Designing a minibinder against a Porticoccaceae toluene tolerance protein

The target is a toluene tolerance protein from a Porticoccaceae bacterium, possibly just one domain of it. Its binding site spans several helices, a set of strands and nearby loops, and the binder is a three-helix miniprotein of 94 residues. All structures and binding effects here come from computation rather than measurement.

Target sequence: MVKKKIKNLLRAKVIFCCSLAFLITPSLQGAEIKTESFRQNPFESVDKMTEQLLDIIEIYKSDYPDNEDAYFSSLNQLMGDFVDFNFVARRVMGKYHSNISPEQRKDFIDVFRRGLIESYGRGLMAYSNESITIVNRQEVKSLKRIIVKQEIRDSVSTFPLQYLLFKKKTDQTWVIVNVSLNGINLTKTFGSQFQNSMKRYSGDLNKVIQDWL

Starting binder: SAFDLSDDELEEIISQLLLLLFFFARFMRRARRSGSRRARMIALAIYRILLRLLFRLVDMRRRRRGSMSDDQIMQEYYDDYNEYEDYEDEFDDD

The two are predicted to dock like this:
Amino acid sequence: MVKKKIKNLLRAKVIFCCSLAFLITPSLQGAEIKTESFRQNPFESVDKMTEQLLDIIEIYKSDYPDNEDAYFSSLNQLMGDFVDFNFVARRVMGKYHSNISPEQRKDFIDVFRRGLIESYGRGLMAYSNESITIVNRQEVKSLKRIIVKQEIRDSVSTFPLQYLLFKKKTDQTWVIVNVSLNGINLTKTFGSQFQNSMKRYSGDLNKVIQDWL
Amino acid sequence: SAFDLSDDELEEIISQLLLLLFFFARFMRRARRSGSRRARMIALAIYRILLRLLFRLVDMRRRRRGSMSDDQIMQEYYDDYNEYEDYEDEFDDD
């Protein structure tokens, strides 16, 4: 079987066809360049993320926690479309970031992201019958940064979440870069933990990463 | 009791509970590696109790403080915005 030969032929045909389509069919190229409309609005982005989170929970809920690896994998794929985990982890590393190697930065980003996904996923699976609403919808106009305020309510409590979203220069889509729990800033909280861990291990980031989870 | 806590004490307790729940992953992984379904279910029950406590404390702080204004919230994130502009200009994730 000549899978490599076939793959190379397919690559050449795809590159050629995409180039011709771009030159000949501007309307098709316009459709390919156009991003999903919800990504152009920060409130619609949070709505879509919430909708997709609830869909994942419904799929996995009956066999949880036996299926948790697949559940967390699905959450990780979803959240990667909405959250800039590289930037979140950068803010957590804080003043140490510029002196940490690219390889160690990636290692910390991975362990931090995994911790967030698993913790968030357990929290979501622990609740049923909650209402989830955005409470501050507004026109976005020319803003480049915005807070989206979401409330999770059960019969006795309101749990406010505040998403910080920035508009990306590259494609003008909105991405989540921080979360607050009624004024308790996620990156500040874990930033303090990171700094304390760095001090405890005398700047040995490998020990910080190894002990993180 | 909650009526005895200052706003700063309540914020500290919430932050510590958030960290406890985040790092609860260690206990969940140990329970999973033990092979005991009973240990996993006990750990999840404890997690749910702690998460409910977090929700109650966060709701209590919300009731005491009210909502921060949008201007107050955005001022808290001013450094995040400046860092994001530098981050985008660097774009070295490749």
């Amino acid at each position: 079987m000549v899978k490599k030969k076939i793959k190379n032929l397919l690559r050449a045909k795809v590159i050629f066809c995409c180039s011709l389509a771009f030159l000949i069919t501007p309307s098709l190229q316009g459709a390919e360049i156009k991003t999903e409309s919800f990504r152009q609005n920060p409130f619609e982005s949070v709505d879509k993320m919430t909708e997709q989170l609830l869909d994942i929970i419904e799929i996995y809920k009956s066999d949880y926690p036996d299926n948790e690896d697949a559940y967390f994998s699905s959450l990780n794929q979803l959240m990667g479309d909405f959250v800039d985990f590289n930037f979140v982890a950068r803010r957590v590393m804080g003043k140490y970031h510029s002196n940490i190697s690219p390889e160690q930065r990636k290692d910390f980003i991975d362990v931090f992201r995994r911790g967030l996904i698993e913790s968030y996923g357990r929290g979501l699976m622990a609740y049923s019958n909650e209402s989830i609403t955005i409470v501050n919808r507004q026109e976005v106009k020319s803003l480049k940064r915005i807070i989206v305020k979401q409330e999770i309510r059960d019969s006795v409590s309101t749990f406010p979440l505040q998403y910080l979203l920035f508009k990306k220069k590259t494609d003008q889509t909105w991405v989540i870069v921080n979360v607050s729990l009624n004024g308790i800033n996620l990156t500040k909280t874990f930033g303090s933990q990171f700094q304390n861990s760095m001090k405890r291990y005398s700047g040995d980031l490998n020990k910080v990463i190894q002990d993180w989870l | 009791s909650a009526f005895d806590l200052s706003d700063d004490e309540l914020e500290e307790i919430i932050s510590q509970l958030l960290l406890l729940l985040f790092f609860f992953a260690r206990f969940m992984r140990r329970a999973r590696r033990s092979g005991s379904r009973r240990a996993r279910m006990i750990a999840l029950a404890i997690y749910r109790i702690l998460l409910r406590l977090l929700f109650r404390l966060v709701d209590m702080r919300r009731r005491r403080r009210g909502s921060m204004s949008d201007d107050q919230i955005m001022q808290e994130y001013y450094d995040d915005y400046n860092e994001y502009e530098d981050y985008e200009d660097e774009f070295d994730d490749d």

Every mutation is in the binder. Each mutant is built on, and compared with, the best design so far, which I call the template.

1. According to the structural model, Phe55Leu/Asp70Asn/Glu76Ala leaves binding about the same. Leucine still packs against target Tyr127 and Phe159, suggesting that a nonaromatic hydrophobe can serve here. Asn70 trades a salt bridge with target Lys149 for contact with target Ile147, and Glu76 had little contact to lose. The template stays.

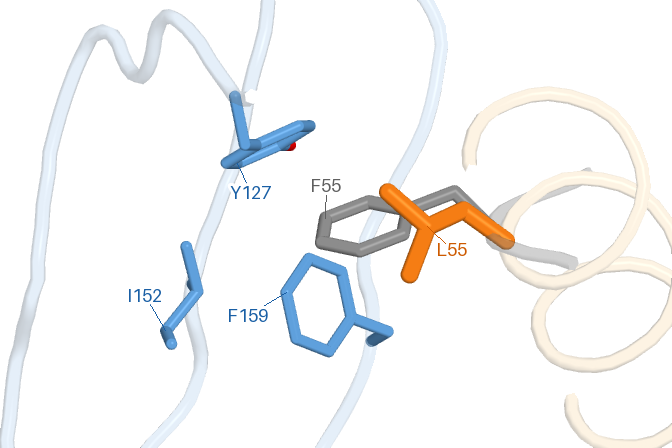
Phe55Leu beside target Tyr127, Ile152 and Phe159, with the old side chain gray, the new one orange and target residues blue. Throughout, dashed lines are the polar contacts of just the one model drawn; only those that persist from model to model count as bonds in the text.

2. With Met68Pro/Asp92Tyr included, the binder is predicted to outbind the template. Loop residue 68 goes from grazing the target to packing on its Asn182 and making a backbone hydrogen bond to its Lys149; proline may also stiffen the loop. At the end of helix 3, Tyr92 packs on target Thr170 and hydrogen-bonds to its backbone, where aspartate had no steady partner. Either could be responsible, and both are carried forward.

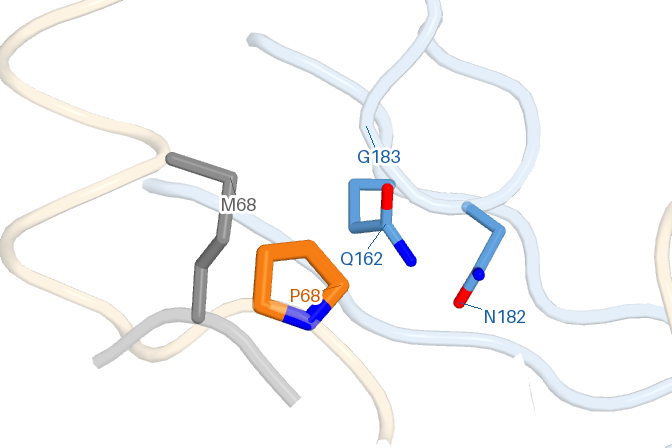
Met68Pro near target Gln162, Asn182 and Gly183.

3. The predicted affinity of Phe22Val/Pro68Lys comes out far behind the template's. Phe22, in helix 1, fills a hydrophobic pocket formed by target Phe112, Gly115, Leu116, Phe190, Trp212 and Leu213. Valine reaches only Phe190 and Leu213. An underfilled pocket is a plausible cause, but Lys68 also gives up proline's contacts, touching target Gly183 instead. Neither mutation is kept.

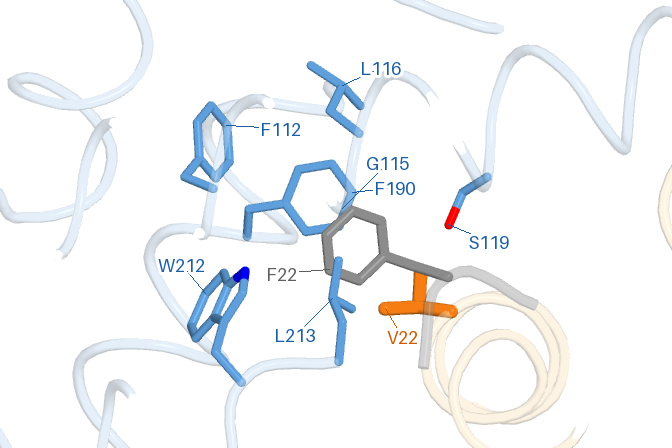
Phe22Val among target Phe112, Leu116, Phe190, Trp212 and Leu213.

4. The predicted effect of Arg26Ile is that binding gets neither stronger nor weaker. This helix 1 arginine makes a salt bridge with target Asp211 and a hydrogen bond to the backbone of target Leu213. Isoleucine packs on target Trp212 instead, which may compensate. The template keeps Arg26.

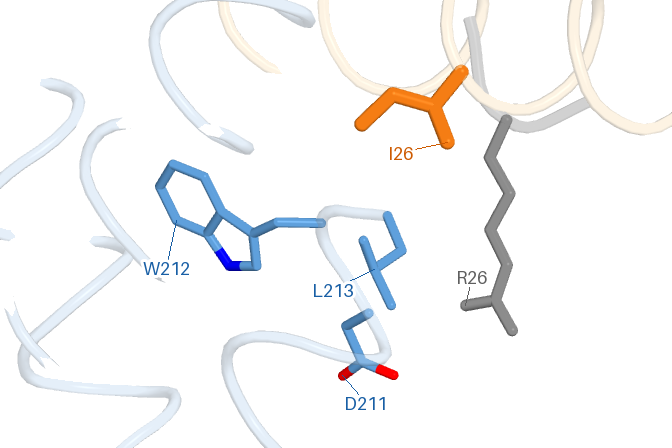
Arg26Ile alongside target Asp211, Trp212 and Leu213.

5. According to the model, Ile14Lys/Arg26Val/Asp80Ser decreases binding. Lys14 still touches target Ile184, but brings a charge to a hydrophobic contact, and Val26 only brushes the target. In helix 3, Ser80 loses aspartate's salt bridge with target Arg91 and hydrogen bond to target Asn178. Since mutant 4 tolerates losing Arg26, I suspect positions 14 and 80 more. All three are dropped.

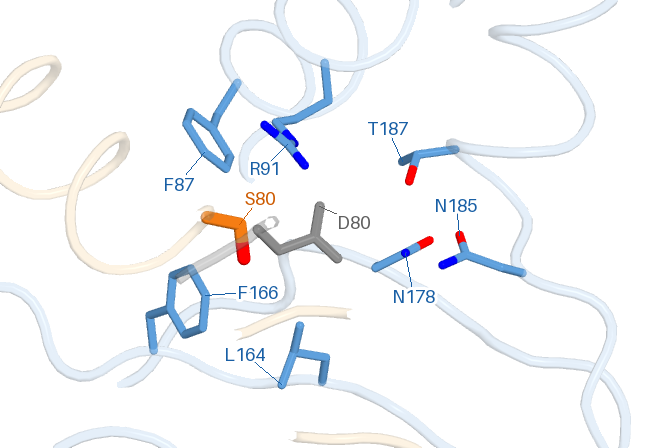
Asp80Ser with target Arg91, Leu164, Phe166 and Asn178.

6. As long as Ile73His is included, the binder is expected to fall far short of the template. In helix 3, Ile73 packs on Ile147 and Gln162 of the target's strands. Histidine hydrogen-bonds to Gln162 but loses the Ile147 contact, so nonpolar packing appears to be worth more here than a polar bond. Ile73 stays.

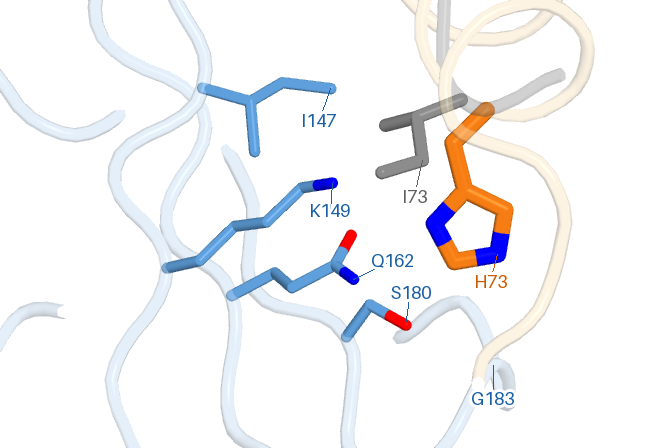
Ile73His facing target Ile147, Lys149 and Gln162.

7. The computed affinity of Glu83Lys, set against the template, comes out much lower. Glu83, in helix 3, forms a salt bridge with target Arg90 and packs on target Phe87 and Arg91. Lysine finds no steady partner, and neighboring binder residues shift their contacts. The two arginines probably repel the new positive charge. Glu83 is retained.

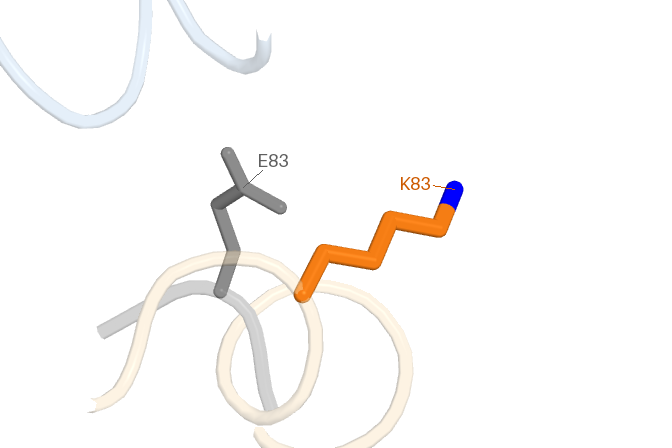
Glu83Lys, with the old binder laid onto the new pose and no target residue close enough to draw.

8. The predicted effect of Leu51Phe is stronger binding. Both side chains, in helix 2, contact target Gly123 and Tyr127, so the partners alone do not explain the gain. Glycine has no side chain, and a broad ring may cover that spot better. Binder Leu18 and Leu54 also gain contacts with target Phe190 and Leu181, respectively. Phe51 joins the template.

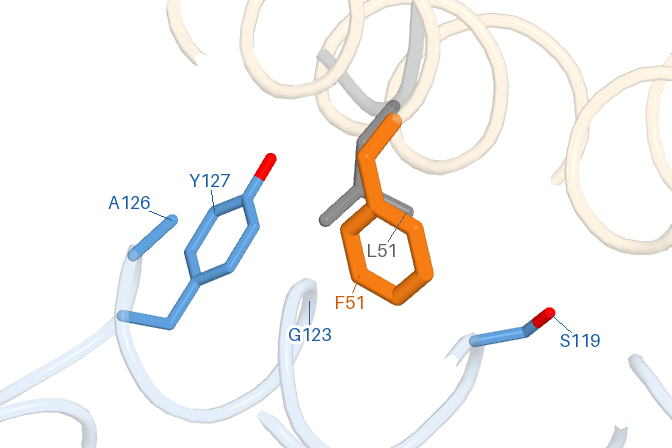
Leu51Phe over target Ser119, Gly123, Ala126 and Tyr127.

9. In the structural model, Phe51Val/Phe55Tyr/Glu76Asp weakens binding. Val51 hardly reaches the surface that phenylalanine covers, consistent with a need for bulk there. Tyr55 keeps target Tyr127 and Phe159 but loses Ile152. Asp76 preserves the template's salt bridge with target Lys188 and adds a hydrogen bond to target Asn185. Lost helix 2 packing seems the likelier cause, and the template stands.

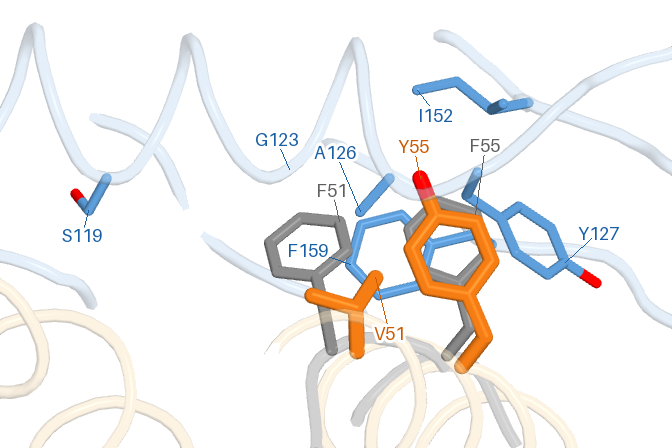
Phe55Tyr and Phe51Val near target Gly123, Tyr127, Ile152 and Phe159.

10. With Tyr47His/Arg62Phe/Tyr84Gln, the binder is predicted to outperform the template. In helix 2, His47 keeps contact with target Arg122 but lets go of target Ser119. Phe62 inherits arginine's partners, target Thr158, Pro160 and Asn182, and a ring may suit the proline better. In helix 3, Gln84 loses all of tyrosine's steady contacts. These changes do not readily explain the gain, but all three are carried forward.

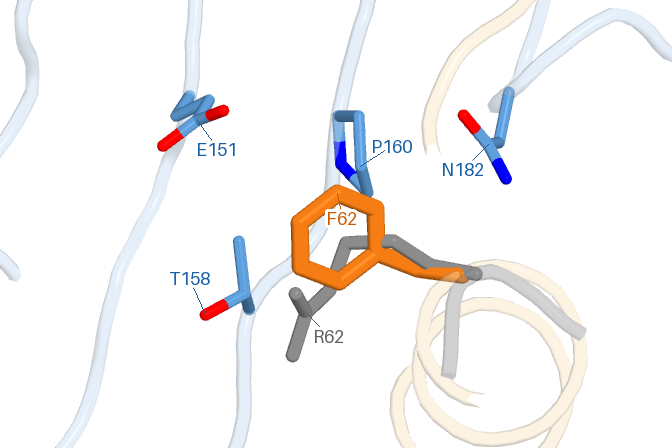
Arg62Phe beside target Thr158, Pro160 and Asn182.

11. The modelled affinity of Glu11Lys comes out about even with the template's. Glu11, early in helix 1, rests on target Ile184, which lysine only skims. With no salt bridge at stake, the charge here seems to matter little. The template is unchanged.

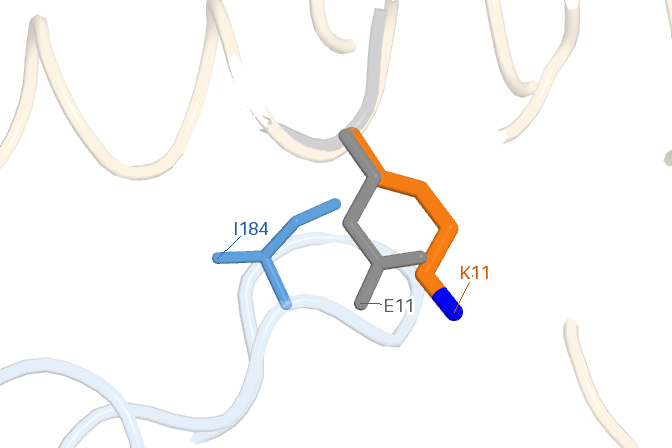
Glu11Lys next to target Ile184.

12. Ser15Glu/Asp79Glu is expected to make binding neither stronger nor weaker. Glu15 packs on target Thr189, which serine barely reaches, while position 79 has no steady target contact with either acid. Both positions look peripheral, and neither mutation is adopted.

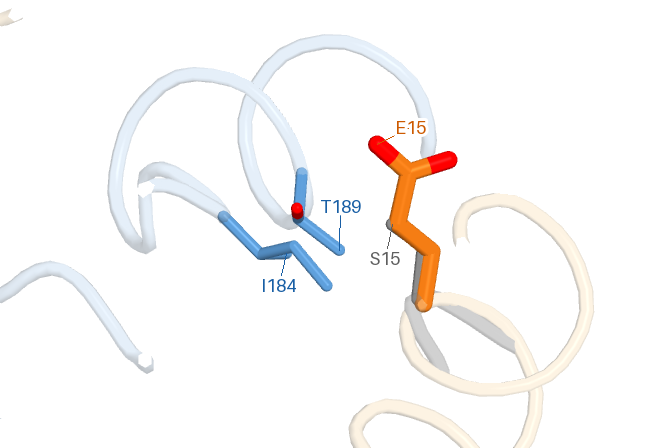
Ser15Glu near target Ile184 and Thr189.

13. According to the model, Arg61Thr/Glu76Ser/Gln84Tyr increases binding. Thr61 hydrogen-bonds to target Asn182, much as arginine does to its backbone. Ser76 swaps the salt bridge with target Lys188 for hydrogen bonds to Asn185 and, through the backbone, Lys188. The restored Tyr84 packs on target Phe87, Phe166 and Val177, a patch that suits an aromatic ring and that glutamine leaves uncovered. Their separate contributions are unknown, and all three enter the template.

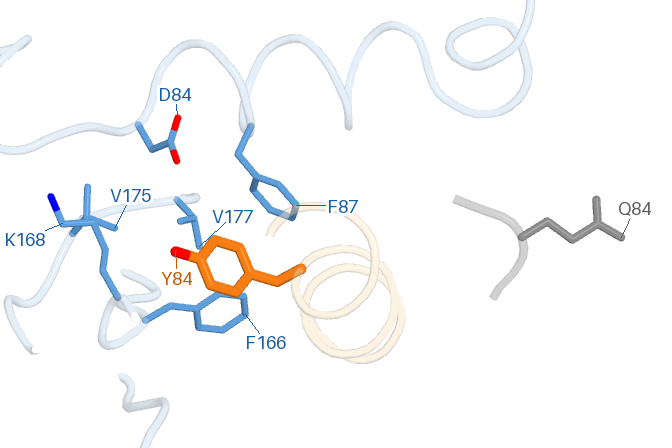
Gln84Tyr among target Phe87, Phe166 and Val177, with the old binder laid onto the new pose.

14. Carrying Leu19Val/Phe62Ser/Asp79Trp, the binder is expected to underperform the template. Val19, in helix 1, keeps target Phe190 and Gln193 but loses Thr189, and Ser62 keeps target Pro160 but loses Thr158. Trp79 gains contact with target Lys188, apparently too little to offset two smaller side chains. None is kept.

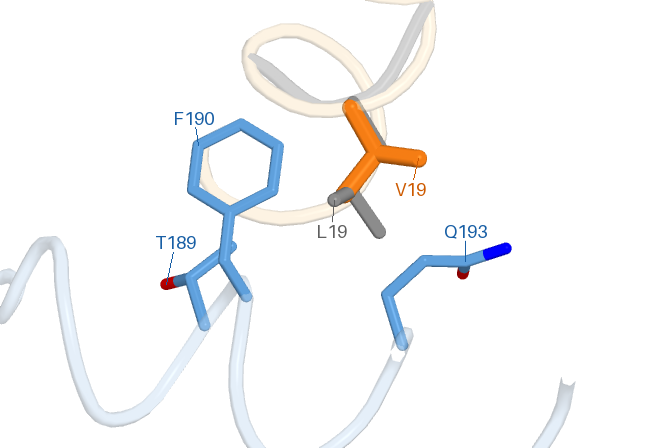
Leu19Val facing target Thr189, Phe190 and Gln193.

15. The predicted affinity of Leu18Gly/Phe22Gln/Ala25Asn comes out behind the template's. Gly18 loses leucine's packing on target Tyr120, Leu181 and Thr189, and may loosen helix 1. Gln22 loses target Phe112, Gly115 and Leu116. Asn25 adds hydrogen bonds to target Gly115 and Arg122, but these seem a poor exchange for hydrophobic burial. The template stays.

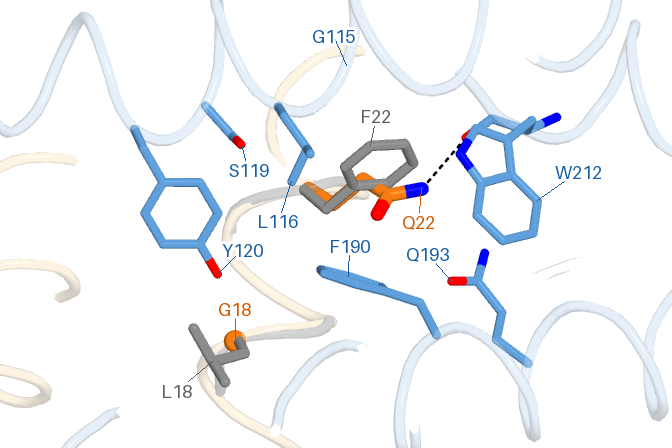
Phe22Gln and Leu18Gly with target Leu116, Tyr120, Phe190 and Trp212.

16. The computed effect of Arg29Met/Arg40Thr/Leu54Phe is weaker binding. Arg29, in helix 1, makes a salt bridge with target Glu118 and a hydrogen bond to the backbone of target Leu213, while methionine has no steady contact. Position 40 has little to lose. Phe54 adds target Phe159 to its contact with Leu181, but binder Val58 loses Leu181, perhaps through crowding. Either position 29 or 54 could explain the drop, and the mutant is discarded.

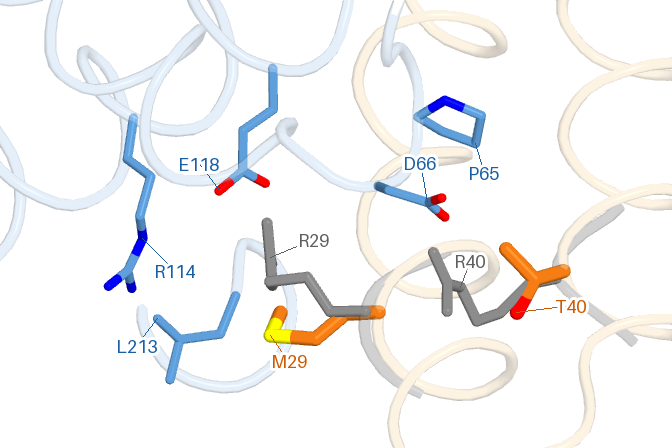
Arg29Met and Arg40Thr near target Pro65, Asp66, Arg114, Glu118 and Leu213.

The best design overall is mutant 13, which differs from the start by Tyr47His/Leu51Phe/Arg61Thr/Arg62Phe/Met68Pro/Glu76Ser/Asp92Tyr. It is predicted to bind far better than the starting binder, with a confidently modelled interface.

Final binder: SAFDLSDDELEEIISQLLLLLFFFARFMRRARRSGSRRARMIALAIHRILFRLLFRLVDMTFRRRGSPSDDQIMQSYYDDYNEYEDYEDEFYDD

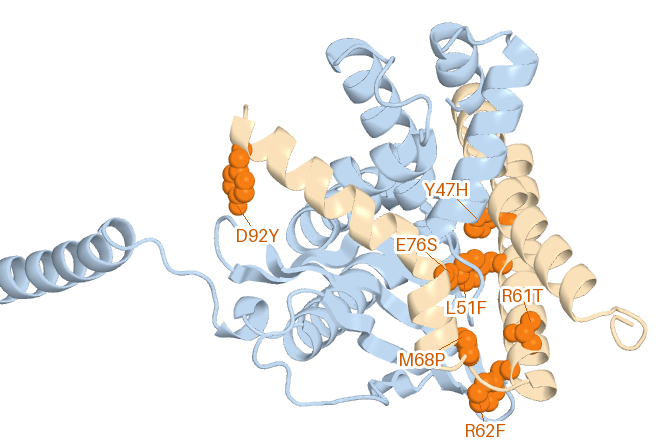
The final complex, with the target pale blue, the binder pale orange and side chains that differ from the start as orange spheres.

So what does this target want? The clearest predictions, from single mutations, favor an aromatic ring at binder position 51 over target Gly123, a nonpolar side chain at 73 against target Ile147, and an acid at 83 beside target Arg90 and Arg91.

Less directly, they favor large hydrophobes at binder positions 18, 19 and 22, especially Phe22 in the pocket around target Phe190 and Trp212. They also support keeping the binder's Arg29 and Asp80 salt bridges, a hydrophobe at 55, Phe62, Pro68, Tyr84 and Tyr92. Binder positions 11, 15, 26 and 79 look more forgiving. The things to avoid are shrinking buried side chains, trading their packing for hydrogen bonds, and placing a positive charge at binder position 83.